Self-study: substitutions in a minibinder against the ribonuclease P protein component

The target is the ribonuclease P protein component from Pseudomonadota, possibly one domain of it.

Target sequence: MDRCQFSTNTTLQSSLKAFSRHTLKRRFDFLNVAKEGRKAVMPSLIVQAILKKGDEAEVRVGFTATRKIGSAVVRNRARRRLRSTVDLIAKERSLKSGDYVLIARQITATAPFEVLMKDFRKALTYVS

Starting minibinder sequence: DPIRRIIRAVYPMVDPEGLSEDEKERIRDEFVRRNREYLARLGYEDEDLIDTLMDLVFEEIEELLARQ

Folding the sequences together gives this model.
């Protein structure tokens, strides 16, 4: 009863995940996406992305919110909600390999979460 | 490189002693006003998208100033 039940289920669930996701952190990478990336502007978020061909299988995602979005608390909430949106969509489908930047808008911190999900799905059709 | 061109255009507008948030807002508004057509050709028409780009530009300039 101790480890065997949870180990088996946990290992199977882990091996069913189709990809890994990394955080885009360096300013150079944000600048490169800004320069070369496709852009999709939605009501509750913006996506910029450079999709990469080949068998790299790496997805990198960065999140940003300008001071015009609100206080530091508001900006942090917006970034967390965007991160959650990406993580949930990644459970539904494989994201194509590449660099993604999600940009918060005025309503990102407060919009219904299903609006963020809808907007991100639509943005992916424009940047893919 | 269009981003480097923007940095070169903004750099002379910056006080070498540093950038306050009020000064960034003033410089951003002036640069965007003068260069709206250029930004549009780069796909930068949405204001939140432009603000994000300008934040990256200011961060790069602040790094350059810190290395003086």
């Amino acid at each position: 009863m101790d480890r065997c039940q949870f180990s088996t289920n946990t290992t199977l669930q882990s091996s069913l995940k189709a990809f890994s996701r990394h955080t885009l952190k360096r300013r150079f990478d944000f600048l490169n996406v800004a320069k070369e990336g496709r852009k999709a502007v939605m009501p509750s978020l913006i996506v910029q992305a450079i999709l990469k061909k080949g068998d790299e299988a790496e997805v990198r995602v960065g999140f940003t919110a300008t001071r015009k979005i609100g206080s530091a608390v508001v900006r942090n909430r917006a970034r967390r909600r965007l991160r959650s949106t990406v993580d949930l969509i990644a459970k539904e489908r494989s994201l194509k390999s590449g660099d993604y930047v999600l940009i918060a808008r005025q309503i990102t911190a407060t919009a219904p979460f299903e609006v963020l999900m809808k907007d991100f799905r639509k943005a992916l059709t424009y940047v893919s | 490189d269009p981003i480097r061109r923007i940095i070169r255009a903004v750099y002379p507008m910056v006080d070498p002693e540093g950038l306050s948030e009020d000064e960034k807002e003033r410089i951003r508004d002036e640069f965007v006003r003068r260069n709206r057509e250029y930004l549009a050709r780069l796909g930068y028409e949405d204001e939140d998208l432009i603000d994000t780009l300008m934040d990256l530009v200011f961060e790069e300039i602040e790094e350059l100033l810190a290395r003086q």

Nothing here was tested in a laboratory; the structures and every effect on binding are model predictions.

What happens when the variant Glu21Ala + Asp55Gly changes helix 2 and helix 3 of the binder together?

Result: It is far inferior by the score, so the starting design remains the best design so far. Before the change, the binder's Glu21 lies against the target's Arg67 and forms a salt bridge with it, while Asp55 makes only slight contact with the target's Thr66. The model finds no reliable placement for the variant, so its new contacts can't be read. Losing the negative charge opposite Arg67 may contribute, but the two substitutions are not separated.

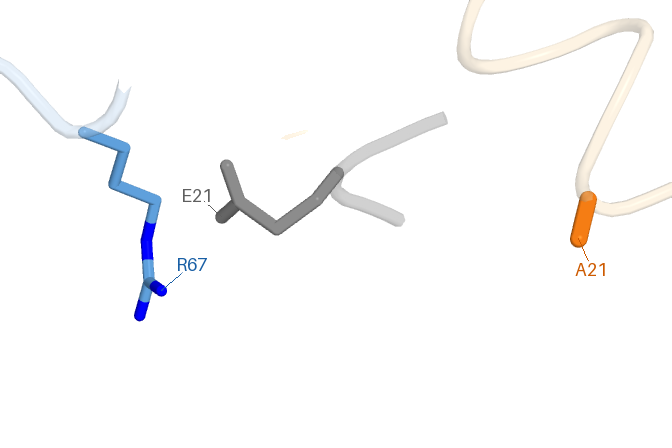
Glu21Ala laid onto the earlier design's pose: old side chain gray, new one orange, and the target's Arg67 blue. Only one of the repeated predictions is pictured each time, with dashes for its possible hydrogen bonds; the discussion ignores those that don't recur across predictions.

Arg8 sits in helix 1 of the binder. What does reversing its charge with Arg8Glu do?

Result: Computed binding goes down sharply, and the substitution is not kept. Arg8 has no steady contact with the target to begin with, and the variant's position on the target is not predicted with confidence. The contacts don't explain the fall. The result is a caution that a residue away from the interface can still matter to the prediction.

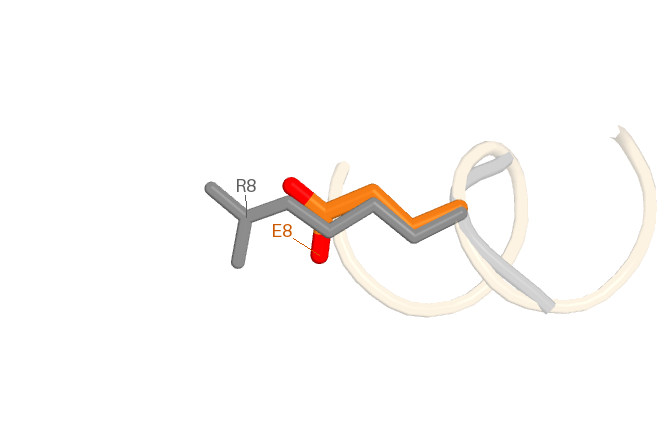
Arg8Glu laid onto the earlier design's pose, with no target residue close enough to be drawn.

Asp55Val + Glu60Gln removes two negative charges from helix 3. How does this variant compare?

Result: It is inferior by a wide margin, and the best design so far stands. Glu60 starts with a salt bridge to the target's Arg27, and Asp55 has its slight contact with Thr66. No trustworthy pose emerges for the variant. Glutamine is polar but uncharged, so the loss of charge opposite Arg27 is a plausible part of the cause; the share due to Asp55Val is unknown.

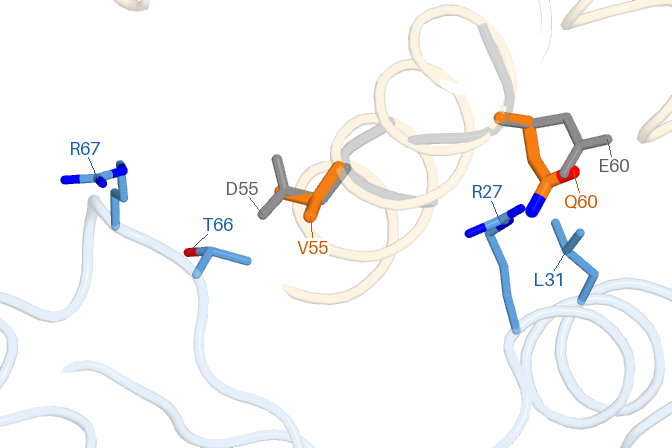
Asp55Val and Glu60Gln laid onto the earlier design's pose, near the target's Arg27, Leu31, Thr66 and Arg67.

Gly43 lies in the loop between helices 2 and 3. Is there room for one small addition, Gly43Ala?

Result: Computed binding drops steeply, and Gly43 stays. The glycine only grazes the target's Lys39, and the model can't place the variant dependably. So slight a contact does not account for so large a loss, and the reason stays open.

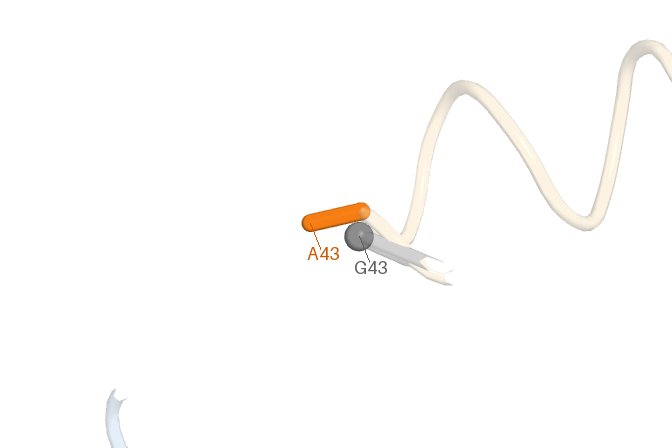
Gly43Ala laid onto the earlier design's pose, with no target residue close enough to be drawn.

Leu53Ile, in helix 3, swaps one hydrophobic side chain for another of the same size. Does the score notice?

Result: It does: the variant is far inferior by the score and is not adopted. Leu53 has only a marginal contact with the target's Ala34, and after the substitution the predicted placement is too uncertain to interpret. Size and polarity hardly change, so the contacts leave this result unexplained.

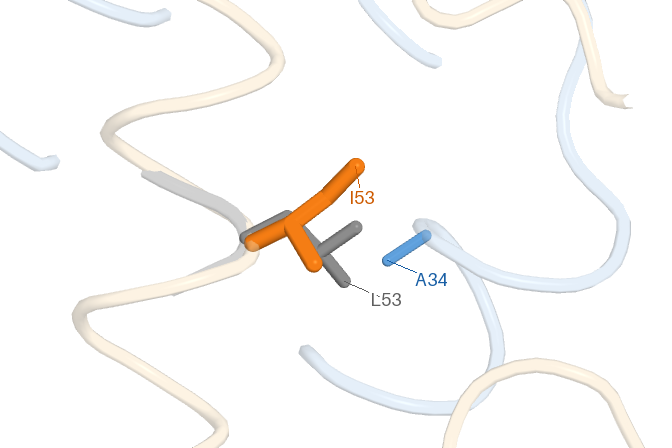
Leu53Ile laid onto the earlier design's pose, beside the target's Ala34.

What if helix 3 takes on two larger side chains, as in Thr52Met + Leu56Tyr?

Result: Computed binding goes down by a large amount, and neither substitution is carried forward. In the best design so far, Thr52 rests against the target's Ile103, and Leu56 against Phe30 and Leu31. This variant does receive a readable pose, but a different one: Met52 now meets Phe30 and Thr64, and Tyr56 meets Phe28 and Phe30. The likely lesson is that the added bulk does not suit the original arrangement, although the pair can't show which substitution matters more.

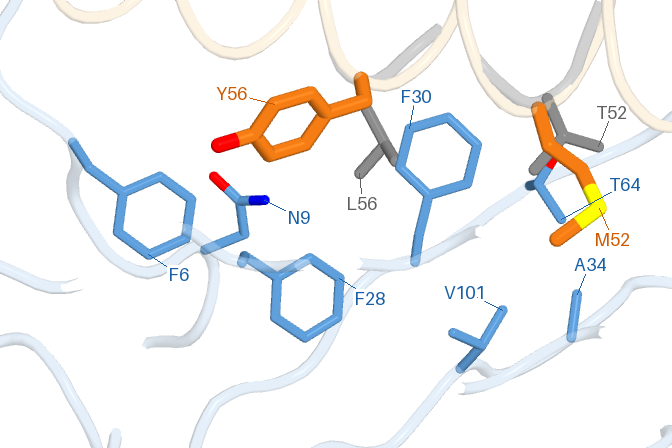
Thr52Met and Leu56Tyr in the new pose, with the old binder laid onto it and target residues including Phe28, Phe30, Thr64 and Val101.

Leu56Ile tests position 56 on its own, with no change in size. Where does it land?

Result: The variant is inferior by the score, plainly but less severely than those before it, and Leu56 is retained. Leucine touches both Phe30 and Leu31 of the target; isoleucine keeps Leu31 and loses Phe30. Elsewhere, the binder's Glu59 gains contact with Arg27, which does not make up the difference. The reduced hydrophobic contact with Phe30 is the probable reason.

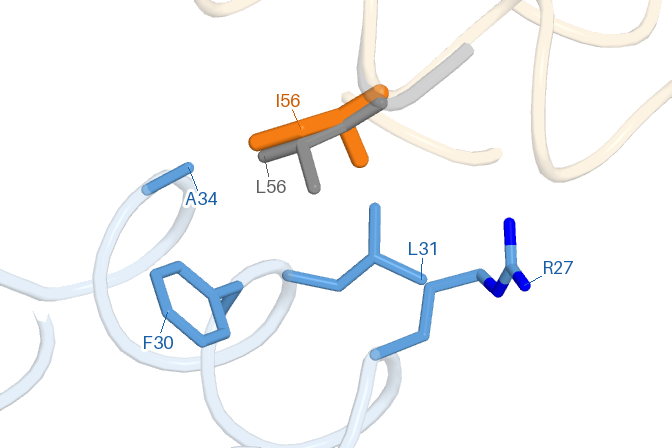
Leu56Ile, near the target's Arg27, Phe30, Leu31 and Ala34.

Ile3Met + Leu49Phe changes a hydrophobic side chain in helix 1 and another in helix 3. What follows?

Result: Computed binding falls heavily, leaving the best design so far as it was. Ile3 initially lies against the target's Lys35, while Leu49 covers Lys39, Ile46 and Gln48. The variant has no pose that can be relied on. Phenylalanine may be too large for the place leucine fills, but Ile3Met could also be responsible.

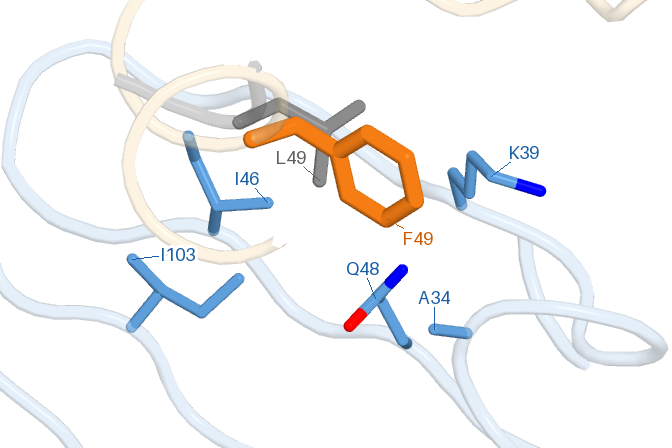
Leu49Phe laid onto the earlier design's pose, near the target's Ala34, Lys39, Ile46, Gln48 and Ile103.

Ile3Met appears again, this time beside a different partner in helix 3: Ile3Met + Leu53Phe. Does the new pairing fare any differently?

Result: No, it is also far inferior by the score, and both original residues stay. Ile3 loses its known contact with Lys35 and Leu53 its faint one with Ala34, in the sense that the model offers no firm placement to replace them. Ile3Met is common to two poor variants, yet it is never tried alone, so it can't be singled out.

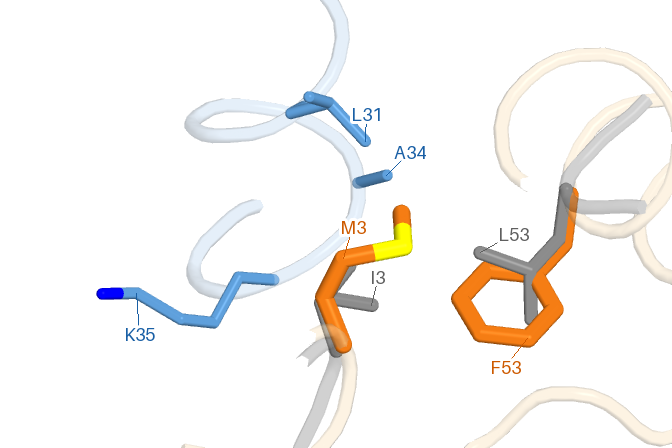
Ile3Met and Leu53Phe laid onto the earlier design's pose, near the target's Leu31, Ala34 and Lys35.

Asp48 is near the start of helix 3. What does the uncharged, slightly longer side chain of Asp48Gln do?

Result: Computed binding goes down greatly, and the aspartate is kept. Asp48 forms a salt bridge with the target's Arg105. Glutamine can't carry the negative charge that this pairing needs, which is a reasonable explanation for the loss, though the variant's own pose is too doubtful to confirm it.

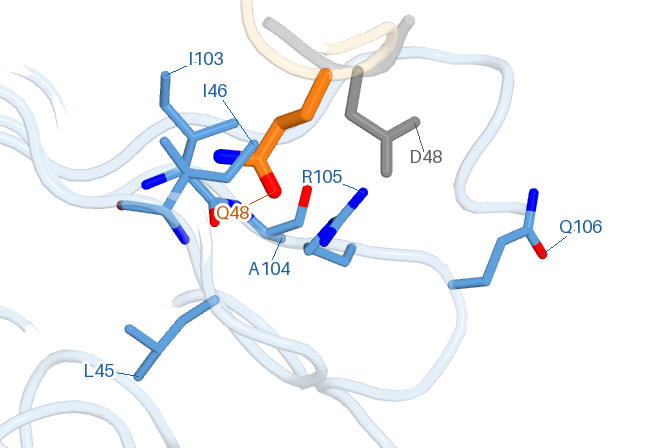
Asp48Gln laid onto the earlier design's pose, near target residues including Ile103, Ala104, Arg105 and Gln106.

Leu49Trp puts a large aromatic side chain in helix 3, with nothing else altered. Is it accepted?

Result: The variant is much inferior by the score, so Leu49 remains. The leucine's contacts with the target's Lys39, Ile46 and Gln48 can't be traced in the variant, whose placement is unsettled. Because this substitution stands alone, the loss belongs to it; tryptophan's greater size is the likely difficulty.

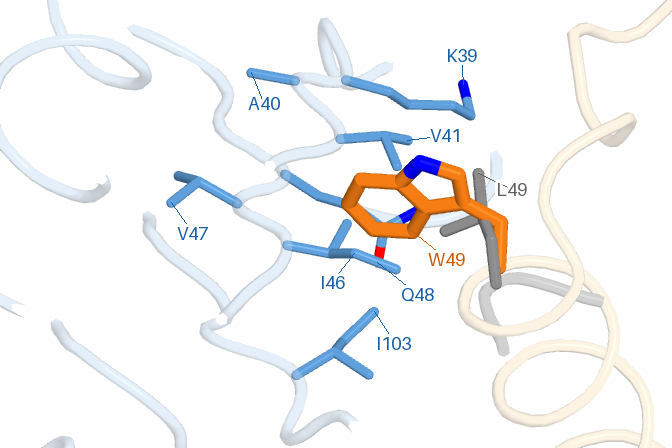
Leu49Trp laid onto the earlier design's pose, near target residues including Lys39, Val41, Ile46 and Gln48.

Leu42Phe + Thr52Ser enlarges a side chain at the end of helix 2 and trims one in helix 3. How does the variant score?

Result: It is inferior by a large margin, and neither substitution is kept. Leu42 begins with a slight contact with the target's Lys39; Phe42 instead lies against Lys35. Position 52 still meets Ile103, as serine does what threonine did. Since contact is held at one position and gained at the other, the listed contacts do not explain the fall.

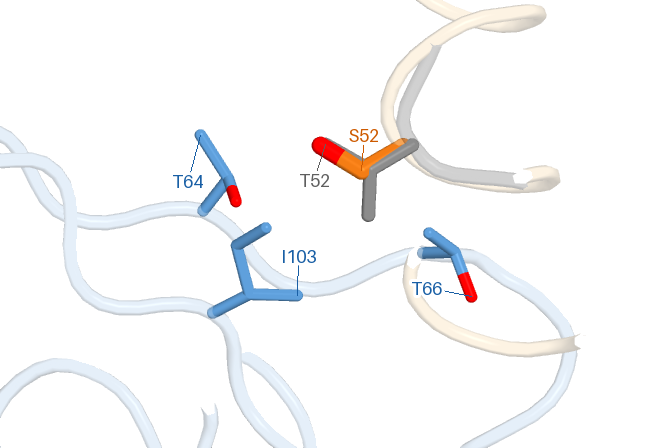
Thr52Ser, near the target's Thr64, Thr66 and Ile103.

Asp48Glu + Leu49Ala keeps the charge at position 48 but shortens the neighboring side chain. Is that a workable exchange?

Result: Computed binding again goes down sharply, and the best design so far is unchanged. The original pair supplies a salt bridge to Arg105 and hydrophobic cover over Lys39, Ile46 and Gln48. No dependable pose shows what replaces them. Alanine is much smaller than leucine and probably leaves part of that surface uncovered, but the longer glutamate may also play a role.

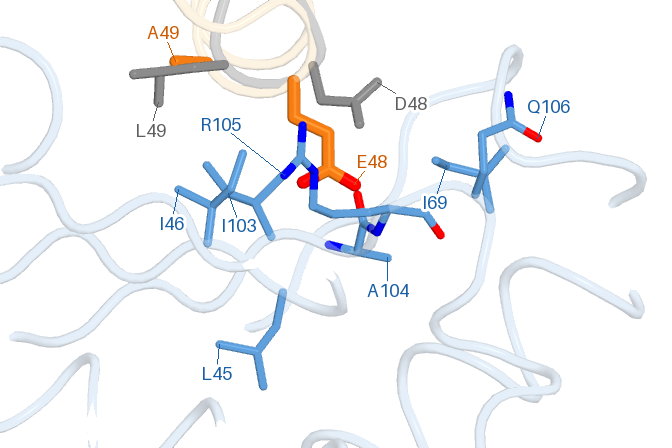
Asp48Glu and Leu49Ala laid onto the earlier design's pose, near target residues including Ile46, Ile103 and Arg105.

Val57Ile adds a little hydrophobic bulk in helix 3. What does it do to the score?

Result: The variant is superior by the score and becomes the best design so far, so Ile57 is carried forward. Neither valine nor isoleucine has a steady contact with the target. The visible change is elsewhere: the binder's Ile3 now also touches the target's Leu31. Any benefit from position 57 is therefore probably indirect, and the contacts don't show how it arises.

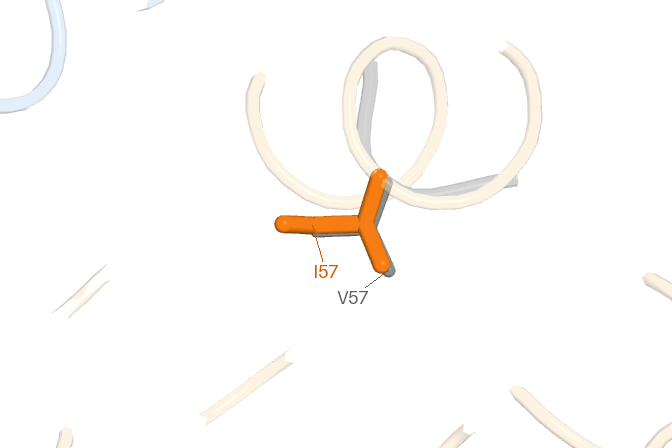
Val57Ile, with no target residue close enough to be drawn.

With Ile57 in place, Glu60Ile exchanges a charged side chain in helix 3 for a hydrophobic one. Which way does the prediction move?

Result: Computed binding goes down, clearly though not drastically, and Glu60 stays. Its salt bridge with the target's Arg27 gives way to hydrophobic contact with Arg27 and Leu31. The binder's Glu63 picks up a salt bridge with Arg27, but the score still falls. Most likely, a negative charge at position 60 suits Arg27 better than added hydrophobic contact.

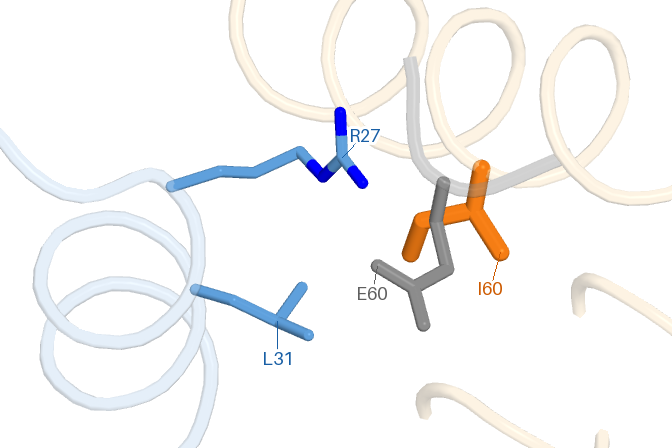
Glu60Ile, near the target's Arg27 and Leu31.

Glu63 is farther along helix 3. What does Glu63Gln, which removes its charge but keeps its size, lead to?

Result: The variant is far inferior by the score, and the glutamate is retained. In the best design so far, Glu63 has only a light contact with the target's Arg27, and the variant's pose is not secure. Losing negative charge near an arginine is unfavorable in principle, but such a light contact does not readily explain the size of the drop.

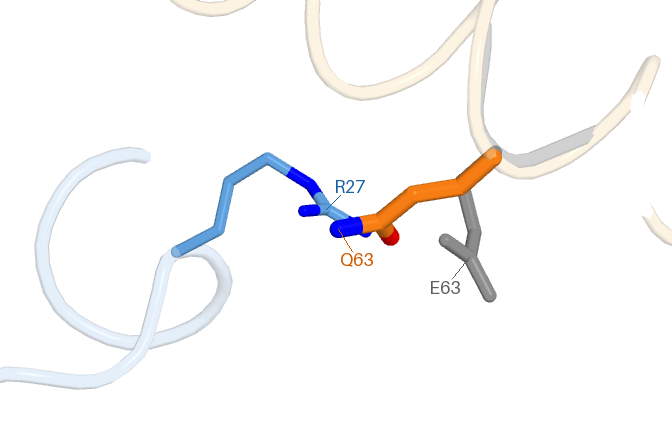
Glu63Gln laid onto the earlier design's pose, beside the target's Arg27.

Glu59Met + Glu60Lys replaces two neighboring acids in helix 3, one with a neutral side chain and one with a positive one. What is the effect?

Result: Computed binding drops by a large amount, and both glutamates stay. Glu59 touches Arg27 only slightly, whereas Glu60 forms the salt bridge. The model gives no clear placement for the variant. Lysine would bring a like charge toward Arg27, a probable source of repulsion, although Glu59Met can't be excluded as a contributor.

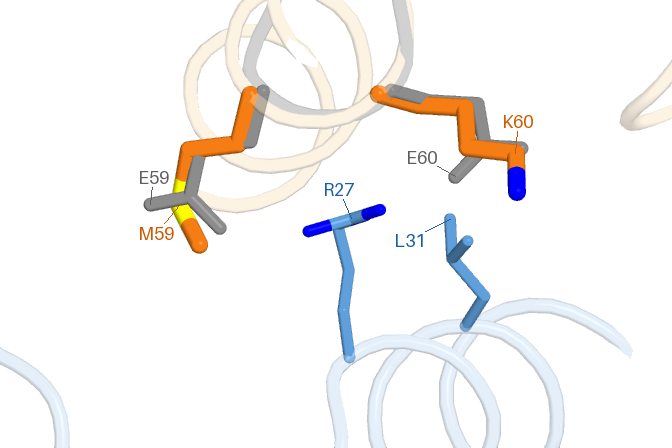
Glu59Met and Glu60Lys laid onto the earlier design's pose, near the target's Arg27 and Leu31.

Asp15Gly + Glu59Asp removes a charge from the loop after helix 1 and shortens an acid in helix 3. How does this pair compare?

Result: It is superior by the score, and both substitutions are carried forward into a new best design so far. Position 15 has no steady contact with the target before or after, and Asp59 keeps the slight contact with Arg27 that Glu59 had. A salt bridge between the binder's Glu25 and the target's Lys68 is lost, yet the score improves. The contacts do not explain the gain, nor can it be divided between the two substitutions.

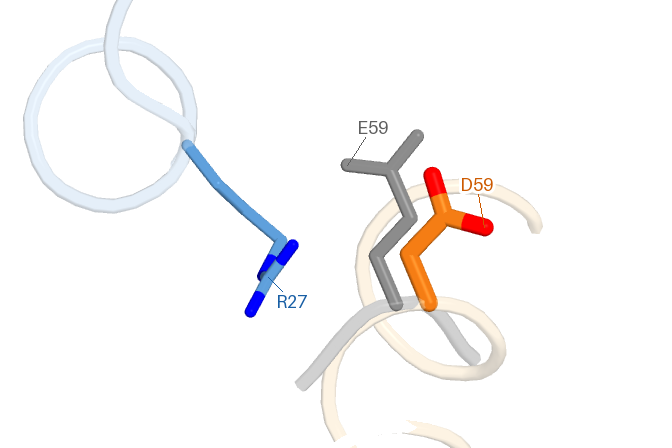
Glu59Asp, near the target's Arg27.

The overall best is this last variant, which carries Val57Ile, Asp15Gly and Glu59Asp and is superior to the starting design by the score.

Final minibinder sequence: DPIRRIIRAVYPMVGPEGLSEDEKERIRDEFVRRNREYLARLGYEDEDLIDTLMDLIFDEIEELLARQ

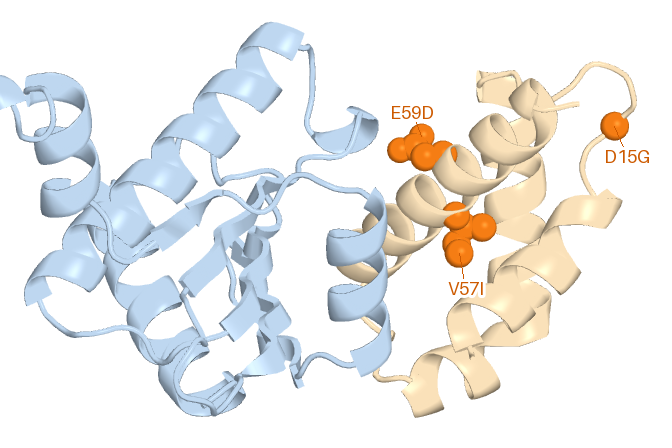
The whole final complex, with the target pale blue, the binder pale orange, and the side chains that differ from the start shown as orange spheres.

What does this target want from a binder? The predictions favor acids facing its basic residues, with mid-sized hydrophobic side chains between them. Asp48 opposite Arg105 and Glu60 opposite Arg27 carry much of this pattern. Removing the charge at 48 alone is costly, and every change at 60 scores worse, though only Glu60Ile isolates that position. Asp1 with Lys35, Asp46 with Arg105 and Asp51 with Lys68 make similar salt bridges in the final model, but were never varied.

Leucine is favored at 49, where tryptophan alone fails and phenylalanine and alanine fail in company, and at 56, where it reaches both Phe30 and Leu31. Thr52 meets Ile103, but its substitutions were tried only in pairs. Tyr44 is untested too; its side chain hydrogen-bonds to Gln48 and to the backbone of Ala34.

The predictions advise against neutral or positive replacements for the acids facing Arg27 and Arg105, and against oversized side chains at 49. They also advise care away from the main contacts: Arg8Glu, Gly43Ala and Leu53Ile each score far worse, while Val57Ile scores better, without a contact that explains why.